# Reshaping a minibinder for a Cronobacter Ead/Ea22-like protein

The starting design was a 68-residue minibinder whose three helices lay against a largely helical, hydrophobic surface of an Ead/Ea22-like family protein from Cronobacter. Every structure and binding effect described here was computed, not measured.

Target sequence: MNNTKELMAKLKAAAEKAKDDFRPNVVVSTRDVLELIAALEAAEKRNAGLEARAVKLPDNCEHDVMAPVASFMYEDGYEFDGEDYSALAGRVRSELETVLRRSLRAAGINLETGGE

Starting binder: PERLIENLRSSIERAKESEEPLMSAVKLIVMIAMLIERFKEDEEIREELEELLEEAEEILDEAVEELQ

In silico complex, binder last:
């Protein structure tokens, strides 16, 4: 991985030098080209694997919990928490994260948050 | 309380056929947990909710296995 950045810098410098010399082509080793291609293909495969395994909590998903709970409770004559909506929404989102993370961990899948 | 339980049963059946059963199950588990806490002193309602929670957890487990 660290060698890929050094390889990119090497090839970039060679291409920029050729450009500055008004040459349409640059001569680089076949080995360096193949290494860069392999690194790119590995990175693309790794990225696709991360996207396929990335599970993120959608924005505003806490509303998808709170709205039906409120509706079901009102149909049976119960009151739902009114003026503490914002605090409850934060708690609901935290519980959604906890349940999701726990279930994925139990299956041996580590959920990496997109926020790094 | 009868309509509340019936509505939850319907939501569970829809989650089984959902295009996103993982997220549907996670949402149901949190919904049912909130209701269990709300009705913790009503044993009859709580027992029915706990049964529904088990069903939602089974949906979650199956959805997670499909990710493996």
């Amino acid at each position: 991985m660290n060698n890929t950045k050094e390889l990119m810098a090497k090839l970039k410098a060679a291409a920029e030098k050729a450009k500055d010399d008004f040459r349409p082509n640059v001569v680089v080793s076949t080995r360096d080209v193949l290494e860069l291609i392999a690194a790119l293909e590995a990175a693309e495969k790794r990225n696709a694997g991360l996207e396929a395994r990335a599970v993120k909590l959608p924005d505003n998903c806490e509303h998808d919990v709170m709205a039906p709970v409120a509706s079901f409770m009102y149909e049976d004559g119960y009151e739902f928490d009114g003026e503490d909506y914002s605090a409850l929404a934060g708690r609901v989102r935290s519980e959604l994260e906890t349940v999701l993370r726990r279930s994925l961990r139990a299956a041996g899948i580590n959920l990496e948050t997109g926020g790094e | 309380p009868e309509r509340l339980i019936e509505n939850l049963r319907s939501s569970i059946e829809r989650a089984k056929e959902s295009e996103e059963p993982l997220m549907s199950a996670v949402k149901l588990i949190v919904m049912i947990a909130m209701l269990i806490e709300r009705f913790k002193e009503d044993e009859e309602i709580r027992e029915e909710l706990e049964e529904l929670l088990e069903e939602a957890e089974e949906i979650l487990d199956e959805a997670v296995e499909e990710l493996q």

Binder helix 2 formed the middle of the interface, with M23 against target L57 and P58, V26 and V30 against target L96, and K27 in a salt bridge with target D64. On one side, helix 1 covered target F72. On the other, helix 3 and the tail reached target S103, A107 and I109. Each candidate was made from the best design so far, called the baseline.

## V26A

In the computational screen, V26A was predicted to strengthen binding. Valine in helix 2 had touched target L96, V99 and L100, whereas alanine reached only L100. Binder M23 also gained contact with that leucine, while binder R38 left target M73. A smaller side chain may have let the helices settle together more comfortably. This candidate became the baseline.

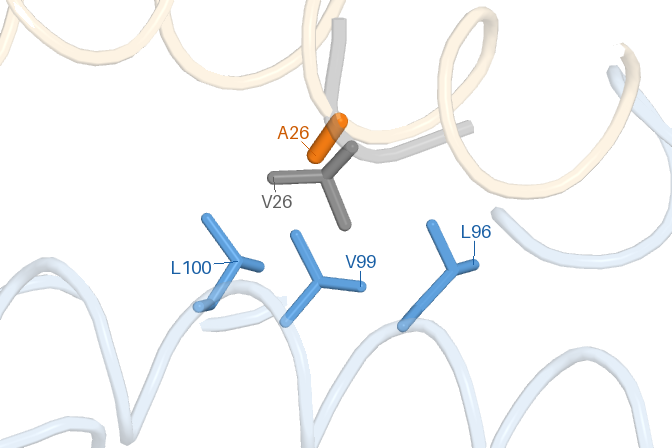
V26A beside target L96, V99 and L100, with the old side chain gray, the new one orange and target residues blue. Here and below, any dashes link polar atoms that lie close in one sampled model; some don't hold up in repeat predictions, and the text doesn't count them.

## A26L+M31Y+R38H+Q68A

With these substitutions, the binder was expected to bind less avidly. Leucine at 26 reached target L96 and V99 again, Y31 traded target V65 for V69, and H38 replaced a salt bridge to target D76 with a hydrogen bond. Binder L22 and M23 lost target L100, which suggests crowding near 26, though no substitution was isolated. The baseline stayed.

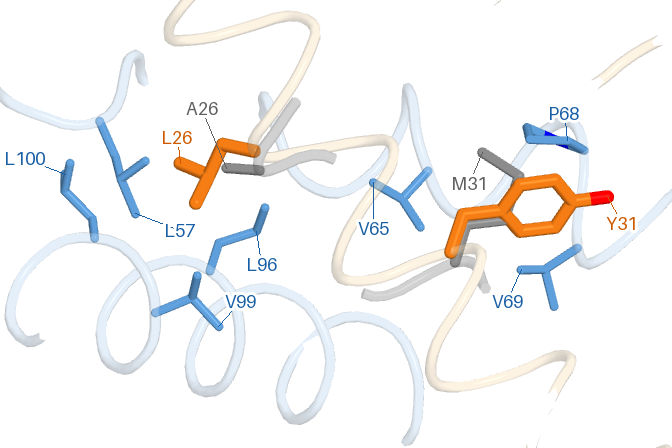
M31Y and A26L among target V65, P68, V69, L96, V99 and L100.

## N7W

The model indicated that N7W would leave the target held about equally tightly. The baseline's asparagine had no stable partner, while tryptophan lay against target P68 and F72. Binder L35 lost its own contact with that phenylalanine, perhaps cancelling the gain. The candidate was set aside.

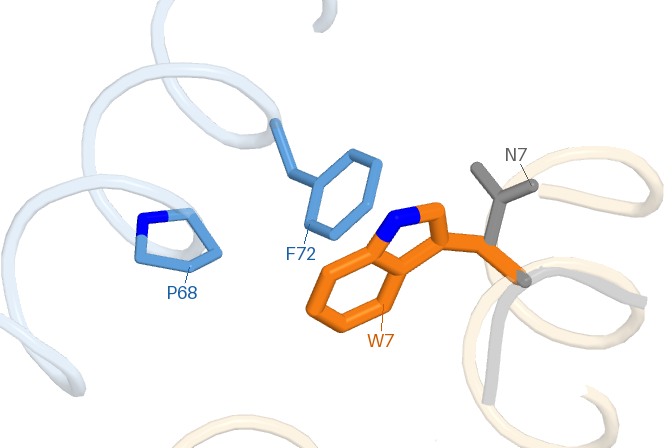
N7W beside target P68 and F72.

## A26V+K27H+M31Q+M34V

With this set in place, predicted binding was far worse. H27 lost the salt bridge to target D64, and V34 touched target F80 instead of V69, L88 and V92. Q31 hydrogen-bonded to the backbone of target V65 but brought a polar group into hydrophobic surroundings. Any of these, or the renewed bulk at 26, could have contributed, and the set was dropped.

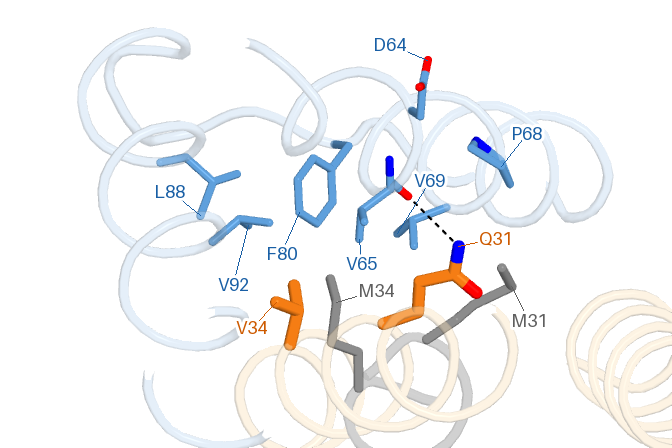
M34V and M31Q near target V65, V69, F80, L88 and V92.

## K27M+I29V+F39H+L60A

These substitutions sent computed affinity sharply down, and the binder shifted on the target. M27 met target L96 in place of D64 and V65, H39 lost target F72, and A60 only grazed target S103. V29 still touched target V99. With the whole pose altered, no single cause stood out, and the baseline was retained.

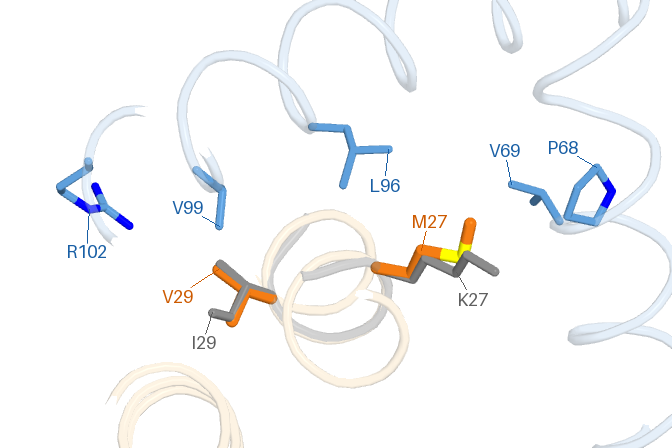
K27M and I29V near target L96, V99 and R102, with the old binder laid onto the new pose.

## L4M+N7W+M34V+L35F

The screen predicted stronger binding for this combination. M4 stayed on target F72, W7 added contacts with target P68 and F72, and F35 reached target V69 as well as F72. The shorter V34 kept target V69 and L88 but gave up V92.

Aromatic rings offer broad surfaces for burying a phenylalanine, so a better enclosure of target F72 is a plausible explanation. N7W alone had made little difference, and the credit belongs to the group. All four joined A26 in the new baseline.

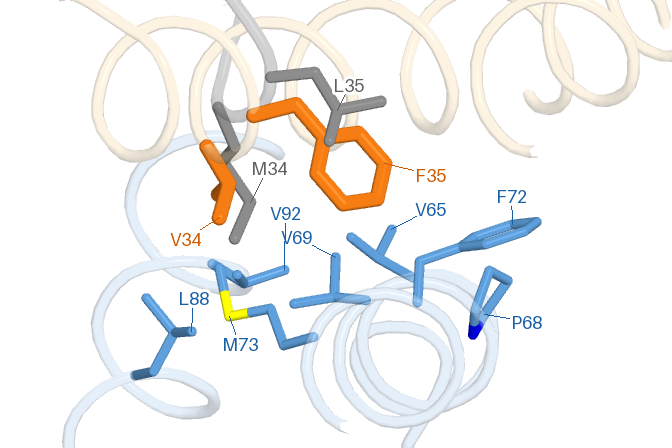
M34V and L35F beside target V69, F72, L88 and V92.

## R3Q+A26P+F35M+R38H

This candidate was expected to bind less avidly. Replacing the arginines removed salt bridges to target E75 and D76, although H38 kept a hydrogen bond to the latter. M35 retained the ring's partners and added target M73. P26 still touched target L100, but proline lacks the backbone hydrogen that helices use for bonding and may have strained helix 2. Nothing was carried forward.

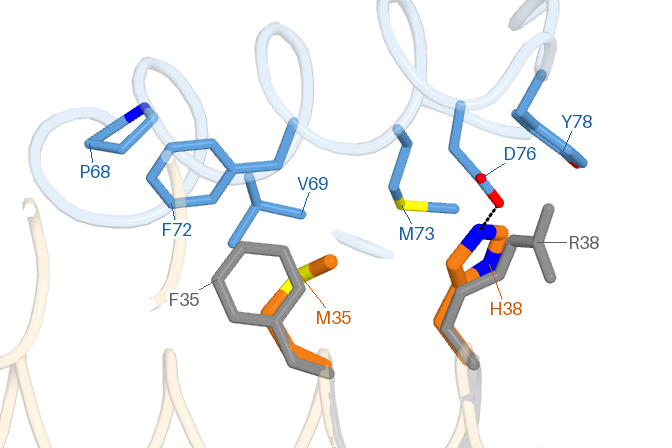
F35M and R38H near target V69, F72, M73 and D76.

## K27G+L60F+V64I+L67K

Modelling pointed to a much weaker hold on the target. Helix 3 actually gained contacts: F60 added target V99 and L100, I64 added target L104, and K67 added target V55. Glycine at 27, however, gave up lysine's packing on target D64 and V65 and may have loosened helix 2. Extra bulk in helix 3 could also have hurt. The baseline stood.

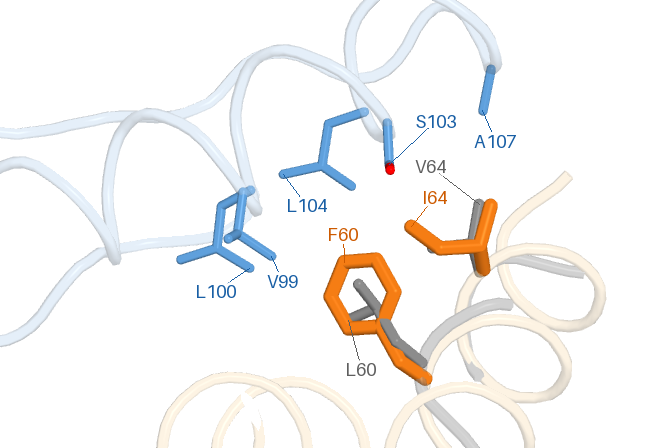
L60F and V64I against target V99, L100, S103 and L104.

## V30F+F39H+L60M+L67I

With these in place, the binder was predicted to bind far worse. F30 exchanged target V92 for V99, M60 moved from target S103 to V99, and H39 scarcely reached target D76. Binder I29 and V34 lost their packing, as though the large ring at 30 had propped the helices apart. The candidate was discarded.

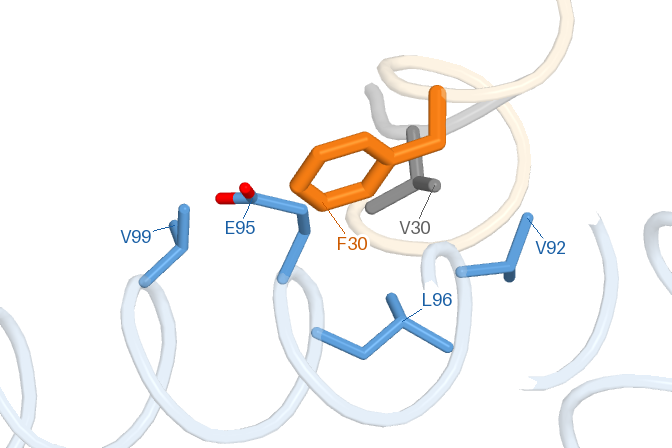
V30F among target V92, E95, L96 and V99.

## M4V

Computed affinity fell with M4V. Both side chains touched target F72, but binder F39 lost contact with target D76. Valine is shorter than methionine and less suited to a helix, so it may have supported this end of the interface less well. M4 was kept.

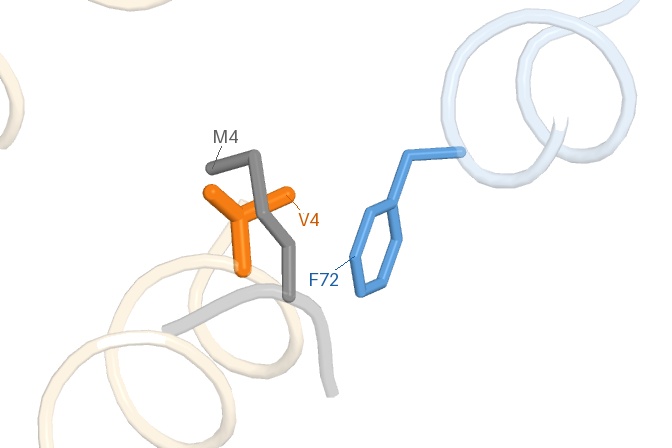
M4V beside target F72.

## M4S+M23Q+V34K+R38L

In the screen, this set was predicted to weaken binding greatly. Q23 swapped packing on target L57, P58 and L100 for a hydrogen bond to the backbone of target K56. K34 left target V69 and L88, forming a salt bridge with target E95 close to the like-charged R91. S4 and L38 still touched target F72 and M73, respectively. The new polar bonds probably could not repay the lost hydrophobic burial, and the baseline remained.

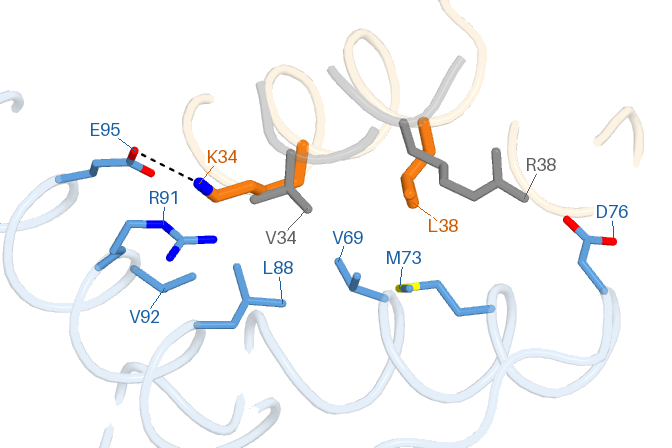
V34K and R38L near target V69, M73, D76, L88, R91 and E95.

## Q68E

With Q68E, the binder was expected to bind much as before. Its terminal residue rested on target A107 either way, and the added charge found no partner. Glutamine stayed.

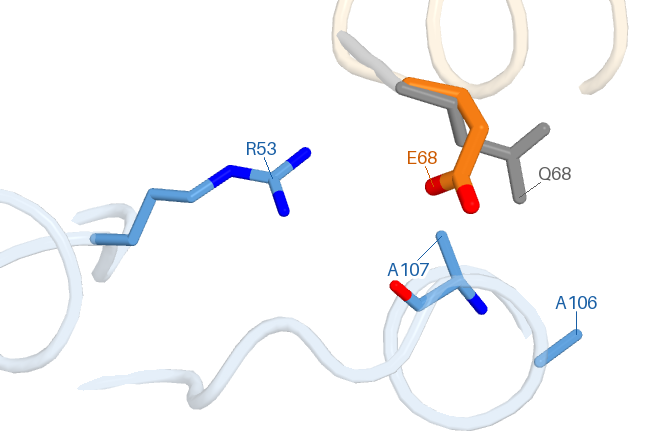
Q68E near target R53, A106 and A107.

## R3L+V30I+F35Y+L67P

According to the model, adopting these would leave the target held far more weakly. L3 lost the salt bridge to target E75, while I30 and Y35 kept their predecessors' partners and Y35 added a hydrogen bond to the backbone of target P68. P67 lost target I109, and binder Q68 came off target A107. Proline may have disrupted the end of helix 3, though its share is uncertain. The set was not kept.

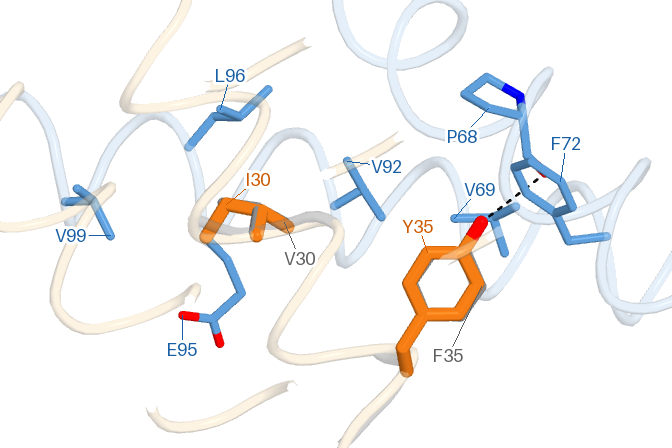
V30I and F35Y beside target P68, V69, F72, V92, E95 and L96.

## L60V

Predicted binding was about the same with L60V in place. Leucine in helix 3 had rested on target S103, which valine hardly reached, suggesting that this contact contributed little. The baseline kept leucine.

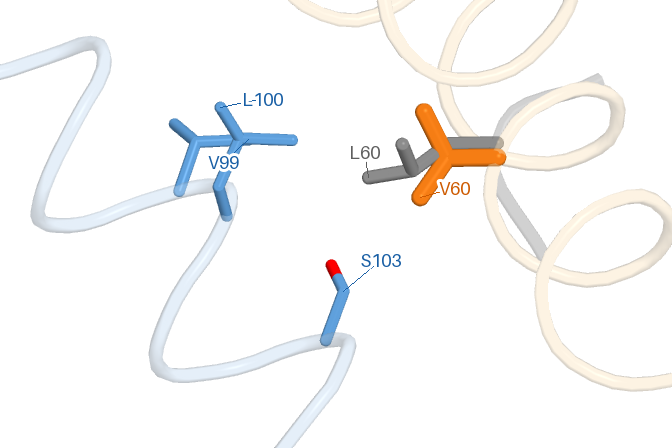
L60V near target V99, L100 and S103.

## D61E

Computed affinity held roughly steady with D61E. Neither acidic side chain made lasting contact with the target from this helix 3 position, so the extra length presumably mattered little. D61 remained.

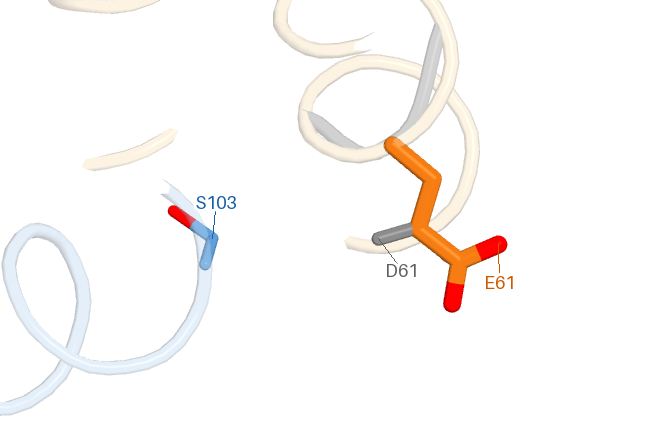
D61E with target S103.

## R38F

The screen predicted essentially unchanged binding for R38F. Phenylalanine gave up the salt bridge to target D76, kept target M73 and added target Y78 and F80. Binder F35 and F39 also gained contact with that methionine. Hydrophobic packing seems to have balanced the lost charge pair, and arginine was retained.

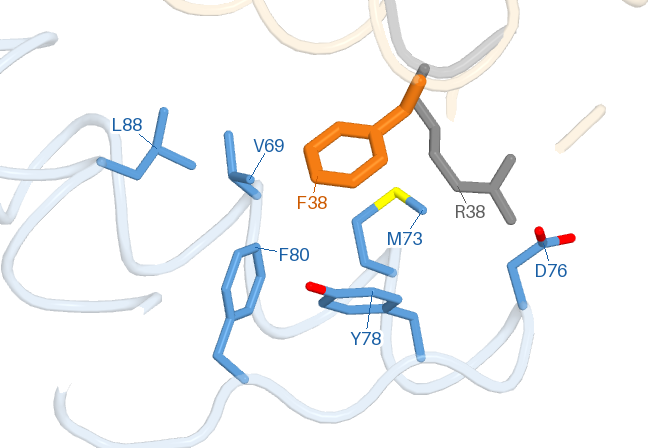
R38F among target M73, D76, Y78 and F80.

## M4Y+L22Y+M23I+R38V

With this combination, the binder was expected to bind less avidly. Y4 added hydrogen bonds to target D76 and the backbone of target F72, and Y22 kept leucine's partners. However, I23 lost target L57 and L100, and V38 lost the salt bridge without gaining the packing seen with phenylalanine. Those losses may have outweighed the gains. The baseline was unchanged.

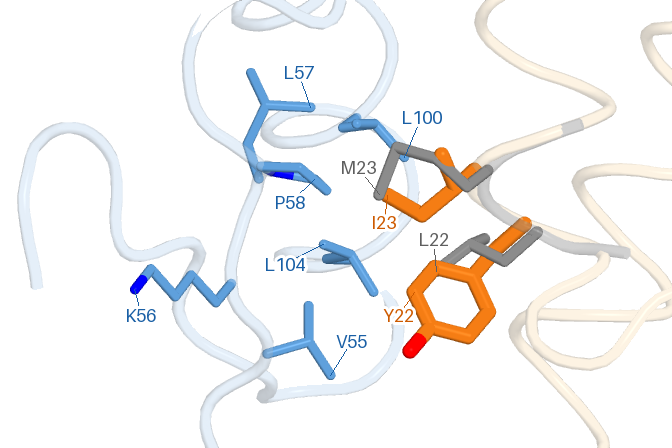
M23I and L22Y beside target V55, L57, P58 and L100.

## K27E

Modelling suggested that K27E would leave the target held about as tightly. Glutamate placed a like charge beside target D64, where lysine had formed a salt bridge, yet it still lay against target D64 and V65. Packing may therefore matter more here than charge. Lysine stayed.

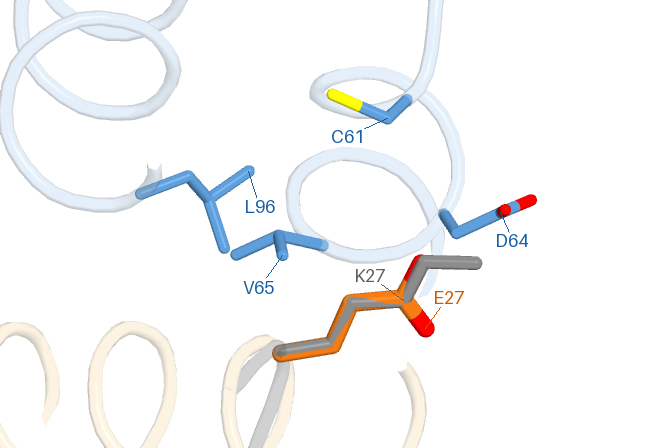
K27E near target C61, D64, V65 and L96.

## The final design: L4M+N7W+V26A+M34V+L35F

The best design combined V26A with L4M+N7W+M34V+L35F. It was predicted to bind far better than the start, with a confidently modelled interface.

Final binder: PERMIEWLRSSIERAKESEEPLMSAAKLIVMIAVFIERFKEDEEIREELEELLEEAEEILDEAVEELQ

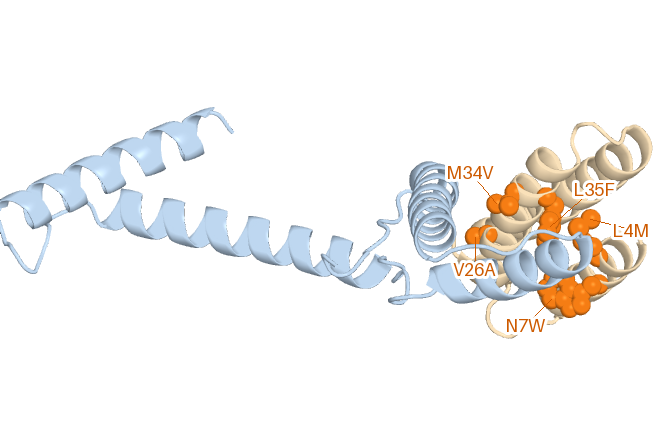
The final complex, with the target pale blue, the binder pale orange and side chains that differ from the start as orange spheres.

## What this target wants

The predictions favor a closely fitted hydrophobic face on binder helix 2: small alanine at 26 against target L100, methionine at 23 reaching target L57 and P58, and methionine at 31 on target V65 and P68. Compact valines served at 30 and 34. Around target F72, they favor binder M4, W7 and F35 together. Among these positions, only 4 and 26 showed a preference in single substitutions, so the rest is inferred from combinations.

Charge appeared more negotiable. Binder 27 tolerated a reversal that preserved packing, 38 accepted an aromatic ring, and 60, 61 and 68 accepted conservative changes. The predictions argue against valine at 4 and, less directly, against bulk at 26 or 30, polar residues at 23, 31 or 34, and proline or glycine within the helices. Added contacts or hydrogen bonds alone were no assurance of better predicted binding.